# Fitting a minibinder to the charged and greasy surface of YceD

How does a small helical protein grip a surface that mixes acidic side chains, an arginine, loop backbone and leucines? Polar groups give up water on binding and need partners in return, while nonpolar groups need a close fit. This is the problem posed by a site on the large ribosomal RNA subunit accumulation protein YceD, from Gammaproteobacteria.

Target sequence: MSTPRALVHRVDFRRLATHQGRIEGRLDLVRLDRVAAETINAQAGDTPVDVDLVFREDAQRRVHVEGDIRTTLRLECQRCLNAFDHPMNVDVAGVVVGDDEAAANVPREHEPVLADGEMLDVHALVADELLLALPSVARCSRAECAAQYVDDDMPRRDVKNDEERNNPFAVLSQLKRDD

Starting minibinder sequence: SRETGERYAKTLAAVVVKRVREDAEKFSPEIREGVDRIGDLLADPGSKLADLVAALQEAQALLERASPAAEDEKEHKSVLRPVKIAIIIAPPLN

Here is the predicted structure of the unmutated complex.
């Protein structure tokens, strides 16, 4: 069993790709300011981000990066306003380029991943991918939330009747597993 | 940095324009017009980043509402994702 190592910050992506290099590591979410700002009360040590990326060079000398980013972010439910944990497993696949002309020439079946000259900022890549994967409307999967806030637009008269139009079983059976 | 984020956003916007123009027949006229506006902003040295971001946001909305035929889905995805990334990496607007 290997111990998680700290994720490298910047790499020479072509040198890595020549040796089919792998980056495996962990970083603390608080190091990713842009992502931490989207979460609730991120504290040092609370939220590990695990990263596993492989670099390879193809026959046209393009550098591919492939792998995944795994974390669990604490978000605020937009329906009930309570905190909840949102697990994420984000696939990364792209072609790393260091200038604008190279980016324009990445074939359409591949995504450009922008580096600065010879150096790729791995932490920035991780932050961008996490931000892209965030739900536009965060909602928890708690049954209590789904049942209590089914439709704020619906008049109370429409959801009730004299005989339990809002069937208690319906409330209890509306468990939602989005995470 | 802010300067780096702005440069990357413009680079991705240029990729979007190129990809749509290379396969124009696979996109609706409305999407093509929205992307042409992005191209015009990139070509205008006096344009503001805020206008570029707004044009990217419009293009995102158009692409997300589109219902492309199955044989065109790859081309749509290849444009939608860099649009979304460009919006994310653009620096905050004042």
């Amino acid at each position: 069993m290997s111990t998680p190592r700290a994720l490298v910050h910047r790499v020479d992506f072509r040198r890595l790709a020549t040796h089919q290099g792998r980056i495996e590591g962990r970083l603390d979410l608080v190091r990713l300011d842009r992502v931490a700002a989207e979460t609730i009360n991120a504290q040092a040590g609370d939220t590990p981000v695990d990263v596993d990326l492989v670099f390879r060079e193809d026959a046209q000398r393009r550098v591919h990066v492939e792998g995944d980013i795994r974390t669990t972010l604490r978000l605020e439910c937009q329906r009930c306003l309570n905190a909840f944990d949102h697990p994420m497993n984000v696939d990364v696949a792209g072609v790393v380029v260091g200038d604008d002309e190279a980016a324009a020439n990445v074939p359409r079946e591949h995504e450009p991943v922008l580096a600065d000259g010879e150096m790729l900022d791995v932490h920035a890549l991780v932050a961008d991918e996490l931000l892209l994967a965030l739900p536009s409307v965060a909602r928890c999967s708690r049954a209590e939330c789904a049942a209590q806030y089914v439709d704020d637009d619906m008049p109370r008269r429409d959801v009730k009747n004299d005989e339990e139009r809002n069937n208690p079983f319906a409330v209890l059976s509306q468990l939602k597993r989005d995470d | 940095s802010r300067e780096t984020g702005e440069r990357y956003a413009k680079t991705l916007a240029a990729v979007v324009v190129k990809r749509v123009r290379e396969d124009a027949e696979k996109f609706s006229p409305e999407i093509r017009e929205g992307v042409d506006r992005i191209g015009d902003l990139l070509a205008d040295p006096g344009s503001k980043l805020a206008d570029l971001v707004a044009a990217l946001q419009e293009a995102q909305a158009l692409l997300e509402r589109a219902s492309p035929a199955a044989e065109d889905e790859k081309e749509h995805k290849s444009v939608l994702r860099p649009v979304k990334i460009a919006i994310i990496i653009a620096p905050p607007l004042n």

The 94-residue binder meets the target mainly through helices 1 and 4. Each round makes one replacement in the binder and compares the variant with the running best. All structures and binding effects here are computed, not measured.

## Round 1: T11I

Thr11, on binder helix 1, hydrogen-bonds to target Asp100 and rests against it and Leu114. What happens when isoleucine takes its place?

Result: Predicted binding is about the same, and the starting design remains the running best. Ile11 touches only Asp100, so the hydrogen bond appears dispensable.

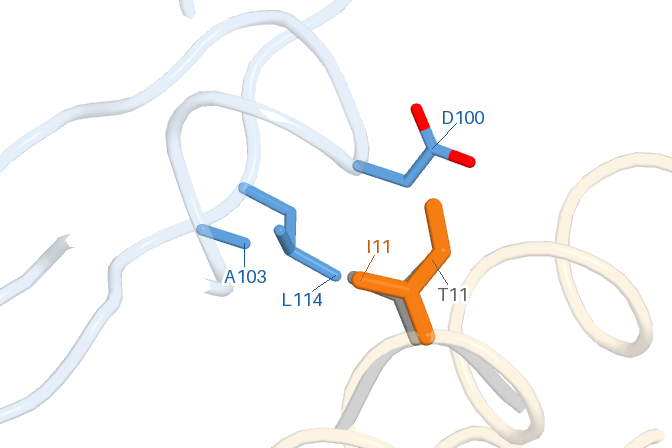
T11I, with the old side chain in gray, the new one in orange, and target Asp100, Ala103 and Leu114 in blue. Here and below, any dashes link polar atoms that lie close in one sampled model; only those that persist from model to model count as bonds in the text.

## Round 2: E75F

Glu75, on binder helix 4, lies against target Arg108. How does phenylalanine compare as a neighbor for arginine?

Result: The replacement is predicted to improve binding greatly and joins the running best. Phe75 also lies against Arg108. The glutamate makes no salt bridge there despite its charge, and a broad ring probably offers the arginine a better packing surface.

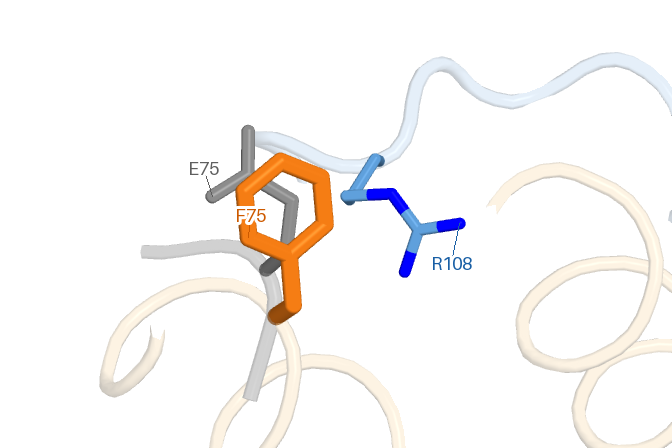
E75F beside target Arg108.

## Round 3: K18H

From binder helix 1, Lys18 hydrogen-bonds to the backbone of target Ala104. What does histidine do here?

Result: The calculation disfavors it, so Lys18 stays. His18 only grazes Ala104, perhaps because it is shorter; it also carries less positive charge toward a largely acidic site.

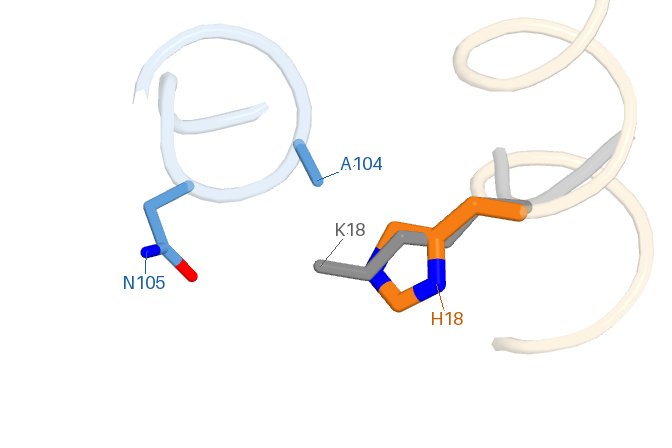
K18H near target Ala104 and Asn105.

## Round 4: R7K

Arg7, on binder helix 1, forms a salt bridge with target Asp116. Does it matter if lysine supplies the charge?

Result: The calculation shows no real preference, and Arg7 is kept. Lys7 hardly reaches Asp116, which suggests that this salt bridge contributes little.

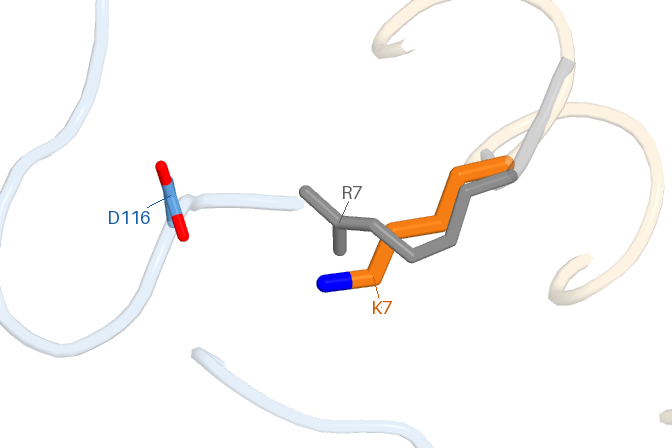
R7K beside target Asp116.

## Round 5: R19W

Arg19, on binder helix 1, hydrogen-bonds to the backbone of target Val106, Pro107 and His110. It also leans on target Arg108 and bonds to it through its own backbone. How does tryptophan fare in this loop?

Result: It is predicted to impair binding severely and is set aside. Trp19 keeps the Arg108 contacts, but the bonds to the loop backbone disappear, as does the bond from binder Ser78 to Arg108. A rigid indole probably cannot reproduce arginine's fan of hydrogen-bond donors.

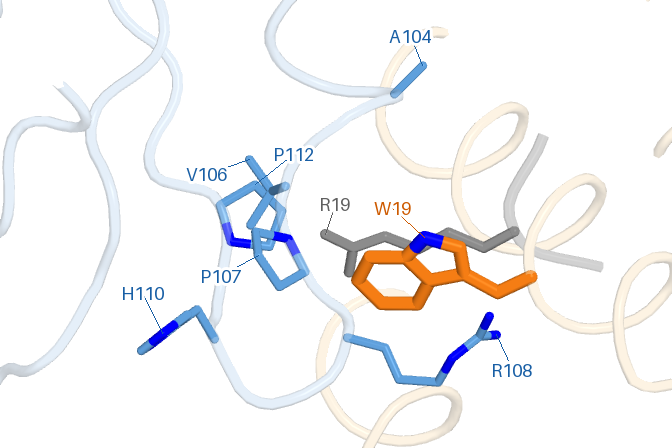
R19W with target Val106, Pro107, Arg108, His110 and their neighbors.

## Round 6: E22D

Glu22, on binder helix 1, just brushes target Arg108. What follows from shortening it to aspartate?

Result: Computed binding hardly moves, and the running best stands. Asp22 has no lasting target contact. Binder Lys18 also loses its bond to target Ala104, so that bond alone may not explain round 3.

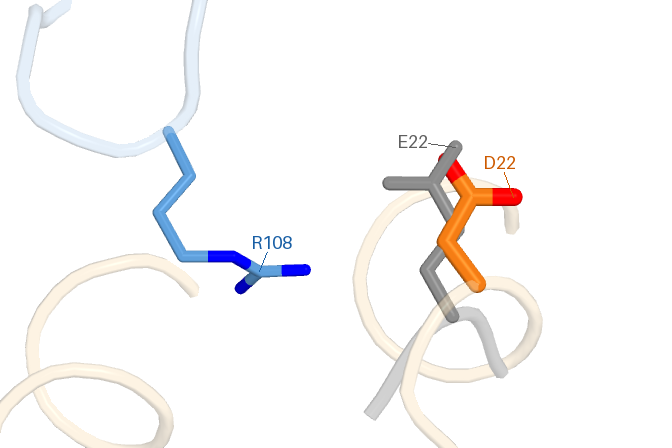
E22D near target Arg108.

## Round 7: V79M

Val79, on binder helix 4, makes only glancing contact with target Arg108. What does the longer methionine bring?

Result: The replacement is computed to be strongly unfavorable, and Val79 stays. Met79 finds no steady partner on the target. Binder Ser78 lets go of target Arg108, binder Arg19 loses its backbone bond to it, and the like charge of binder Lys26 comes close. Methionine may disturb local packing, but these shifts do not clearly explain so large an effect.

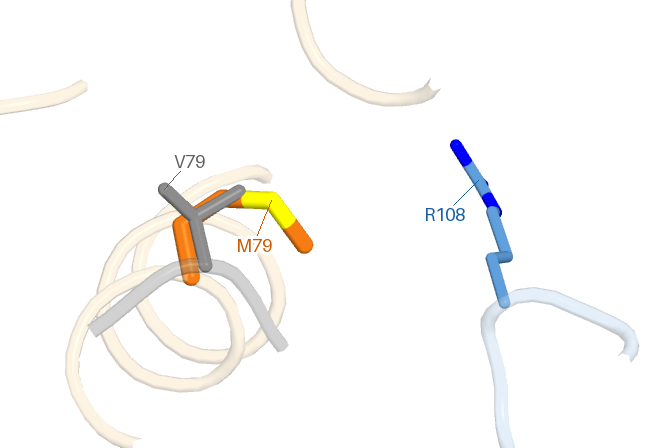
V79M near target Arg108.

## Round 8: Y8L

Tyr8, on binder helix 1, covers target Leu114 and Ala115 and hydrogen-bonds to the backbone of Ala115 and Asp116. How does leucine suit this patch?

Result: Leucine is predicted to impair binding, so Tyr8 remains. Leu8 reaches only Leu114. The lost ring surface is a plausible cause, though this round removes the hydroxyl too.

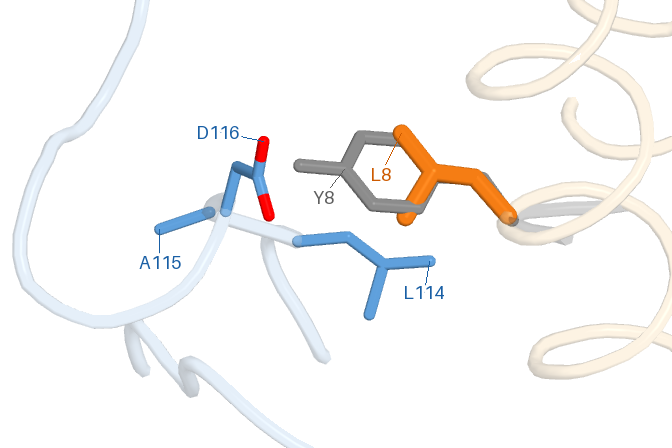
Y8L against target Leu114, Ala115 and Asp116.

## Round 9: R81A

In the running best, Arg81 on helix 4 forms salt bridges with target Glu111 and Glu129. What if it is trimmed to alanine?

Result: Alanine is strongly disfavored by the calculation and is not kept. Ala81 scarcely meets Glu111, likely leaving the target's acids without a compensating charge.

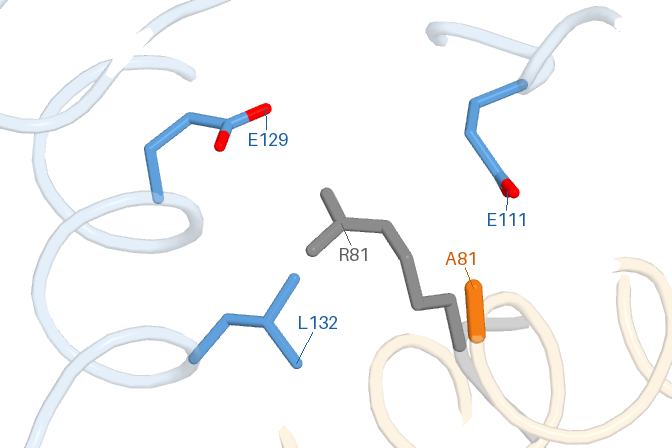
R81A with target Glu111, Glu129 and Leu132.

## Round 10: I88N

Ile88, on binder helix 4, nestles against target Leu131 and Leu132, while its backbone hydrogen-bonds to target Arg34. What does asparagine change?

Result: It is predicted to impair binding greatly, and Ile88 stays. The backbone bond survives, but the leucine contacts go. A polar amide is presumably a poor match for this greasy patch.

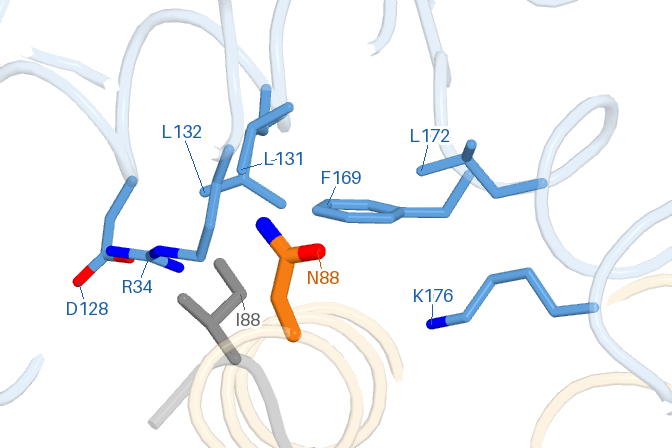
I88N among target residues including Arg34, Asp128, Leu131 and Leu132.

## Round 11: R81F

Return to binder Arg81, paired with target Glu111 and Glu129. How does a phenylalanine ring perform there?

Result: The ring is computed to be highly unfavorable, so arginine is retained. Phe81 forms no salt bridges and only skims target Leu132. Bulk alone appears to be no substitute.

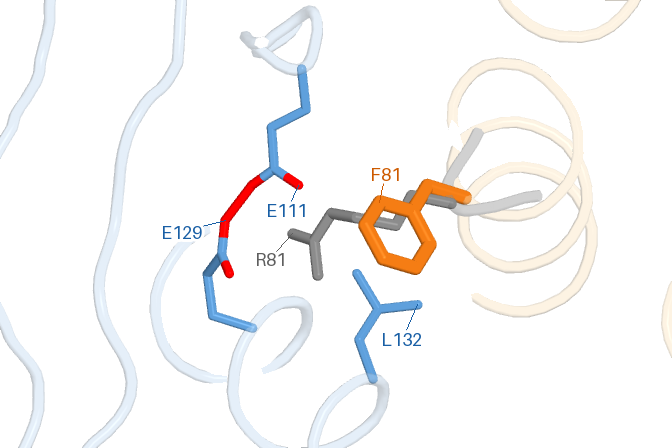
R81F with target Glu111, Glu129 and Leu132.

## Round 12: Q60E

Gln60, on binder helix 3, has no regular contact with the target. What is the effect of making it glutamate?

Result: Predicted binding is essentially unchanged, and Gln60 is kept. Glu60 stays clear of the target too. Binder Ser78 loses its packing and original bond with target Arg108, bonding to that residue's backbone instead, and binder Arg19 loses its backbone bond to Arg108. Those contacts therefore seem unlikely to account for round 7.

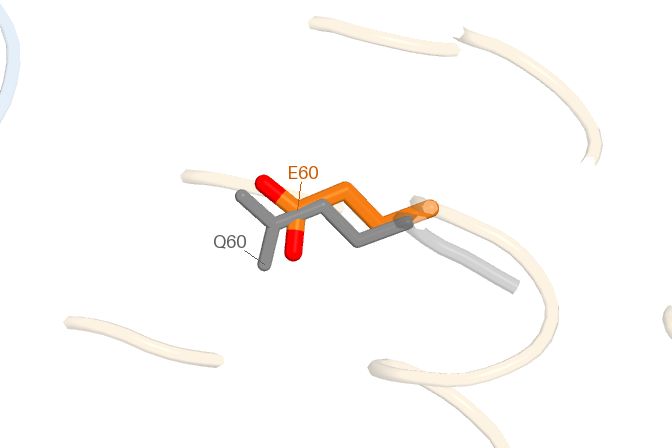
Q60E, with no target residue near enough to be drawn.

## Round 13: K84F

Lys84, on binder helix 4, lies along target Leu132. What happens with phenylalanine next to that leucine?

Result: The calculation strongly disfavors the replacement, and Lys84 stays. The variant cannot be placed reliably on the target, so contacts offer no explanation.

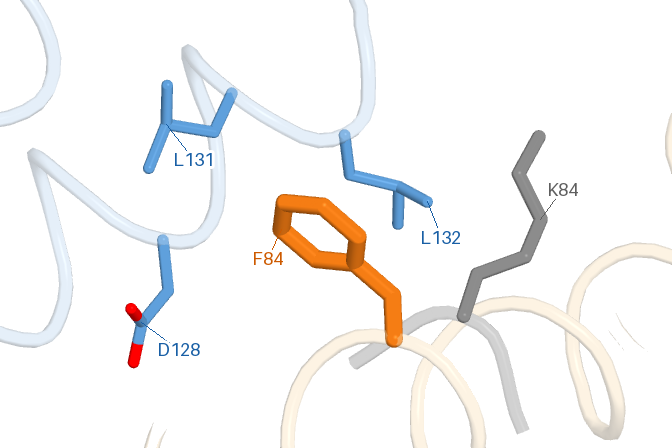
K84F with target Asp128, Leu131 and Leu132.

## Round 14: Y8F

Binder Tyr8 offers packing to target Leu114 and Ala115, and hydrogen bonds to the backbone of Ala115 and Asp116. What if phenylalanine removes just the hydroxyl?

Result: The change is computed to be about neutral, and the running best keeps Tyr8. Phe8 sits against Leu114, Ala115 and Asp116 without hydrogen bonds. Taken with Y8L, this suggests that the ring matters more than the hydroxyl.

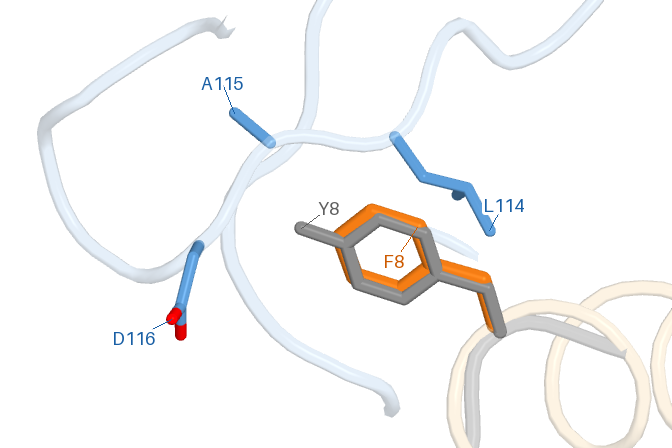
Y8F against target Leu114, Ala115 and Asp116.

## Round 15: K77A

Lys77 belongs to binder helix 4 but has no steady target partner. Does alanine make a difference?

Result: Binding is predicted to stay much the same, so Lys77 remains. Ala77 does not engage the target either, consistent with a position outside the interface.

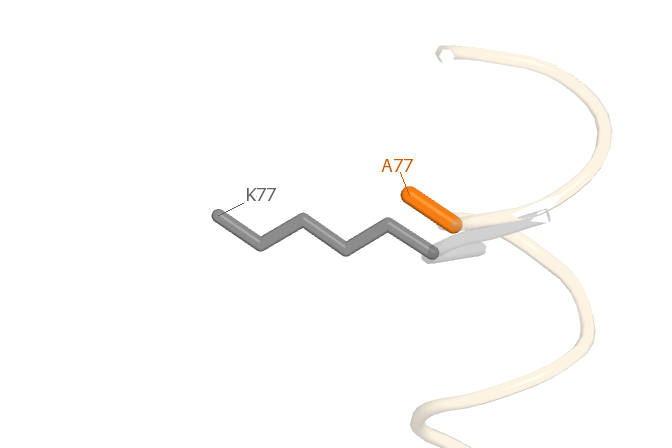
K77A, with no target residue within drawing range.

## Round 16: R81M

Consider binder Arg81 and its salt bridges to target Glu111 and Glu129 again. How does long, flexible methionine compare?

Result: Methionine is predicted to impair binding sharply and is not adopted. Met81 does touch target Glu111 and Leu132, but cannot form salt bridges. Small, aromatic and flexible neutral residues all fare poorly, which points to the positive charge.

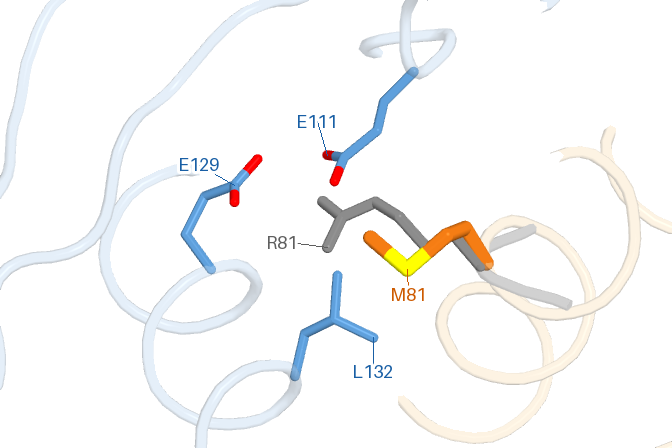
R81M with target Glu111, Glu129 and Leu132.

## Round 17: P82L

Pro82 sits within binder helix 4, without a persistent target contact. What comes of replacing it with leucine?

Result: Leucine is favored by the calculation and enters the running best. Leu82 settles against target Glu111 and Pro112. Binder Arg19 now bonds to the backbone of target Arg108 in place of using its own backbone, and binder Ser78 releases Arg108. The added packing probably helps, and removing a proline may also steady the helix.

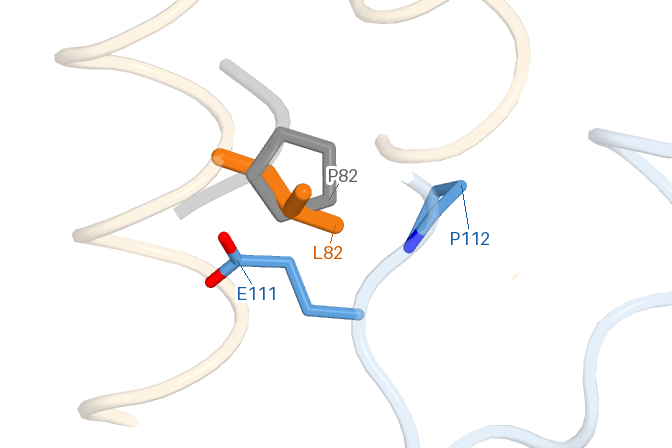
P82L beside target Glu111 and Pro112.

## Round 18: R19K

Binder Arg19 now hydrogen-bonds to the backbone of target Val106, Pro107, Arg108 and His110, and rests on Arg108. What does lysine do in its place?

Result: The replacement is computed to be unfavorable, and Arg19 stays. Lys19 keeps only the bond to the Arg108 backbone. Charge alone seems insufficient; as with tryptophan, the spread of donors on arginine is probably what is missing.

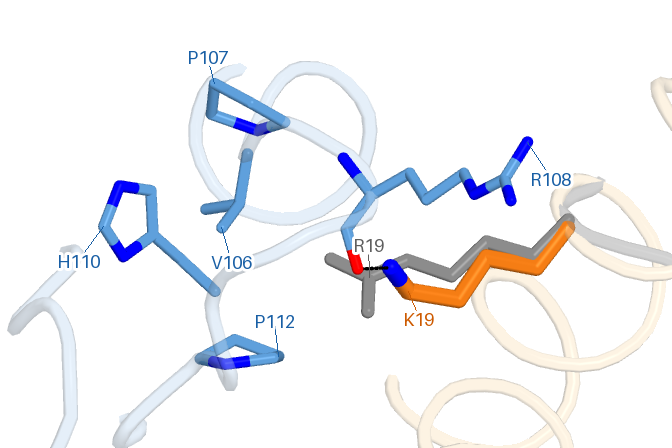
R19K with target Val106, Pro107, Arg108, His110 and Pro112.

## What does this target want from a binder?

The best design overall carries E75F/P82L and is predicted to bind far better than the start.

Final sequence: SRETGERYAKTLAAVVVKRVREDAEKFSPEIREGVDRIGDLLADPGSKLADLVAALQEAQALLERASPAAEDEKFHKSVLRLVKIAIIIAPPLN

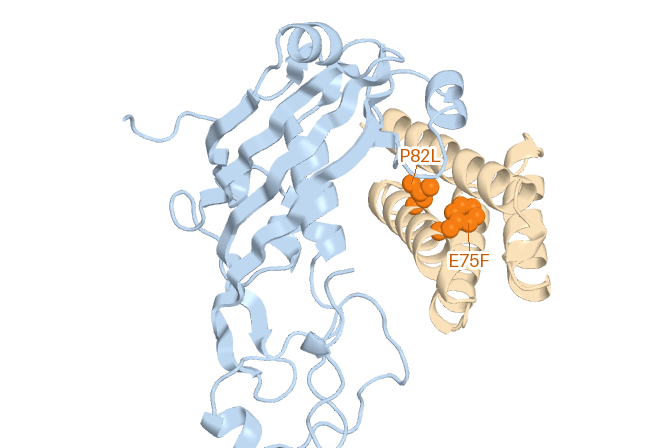
The final complex, with the target in pale blue, the binder in pale orange, and the E75F/P82L side chains as orange spheres.

For the polar parts of the site, the predictions favor arginine at binder position 19, to engage the target backbone from Val106 to His110, and at position 81, to pair with target Glu111 and Glu129. Lysine is preferred to histidine at position 18.

For packing, they favor phenylalanine at binder position 75 against target Arg108, leucine at 82 against Glu111 and Pro112, an aromatic ring at 8 over Leu114 and Ala115, and isoleucine at 88 against Leu131 and Leu132. Binder positions 7, 11, 22, 60 and 77 tolerate the replacements tried.

The predictions argue against neutral side chains at binder position 81, tryptophan or lysine at 19, leucine at 8 and a polar amide at 88. They also disfavor methionine at 79 and phenylalanine at 84, for reasons the contacts leave open.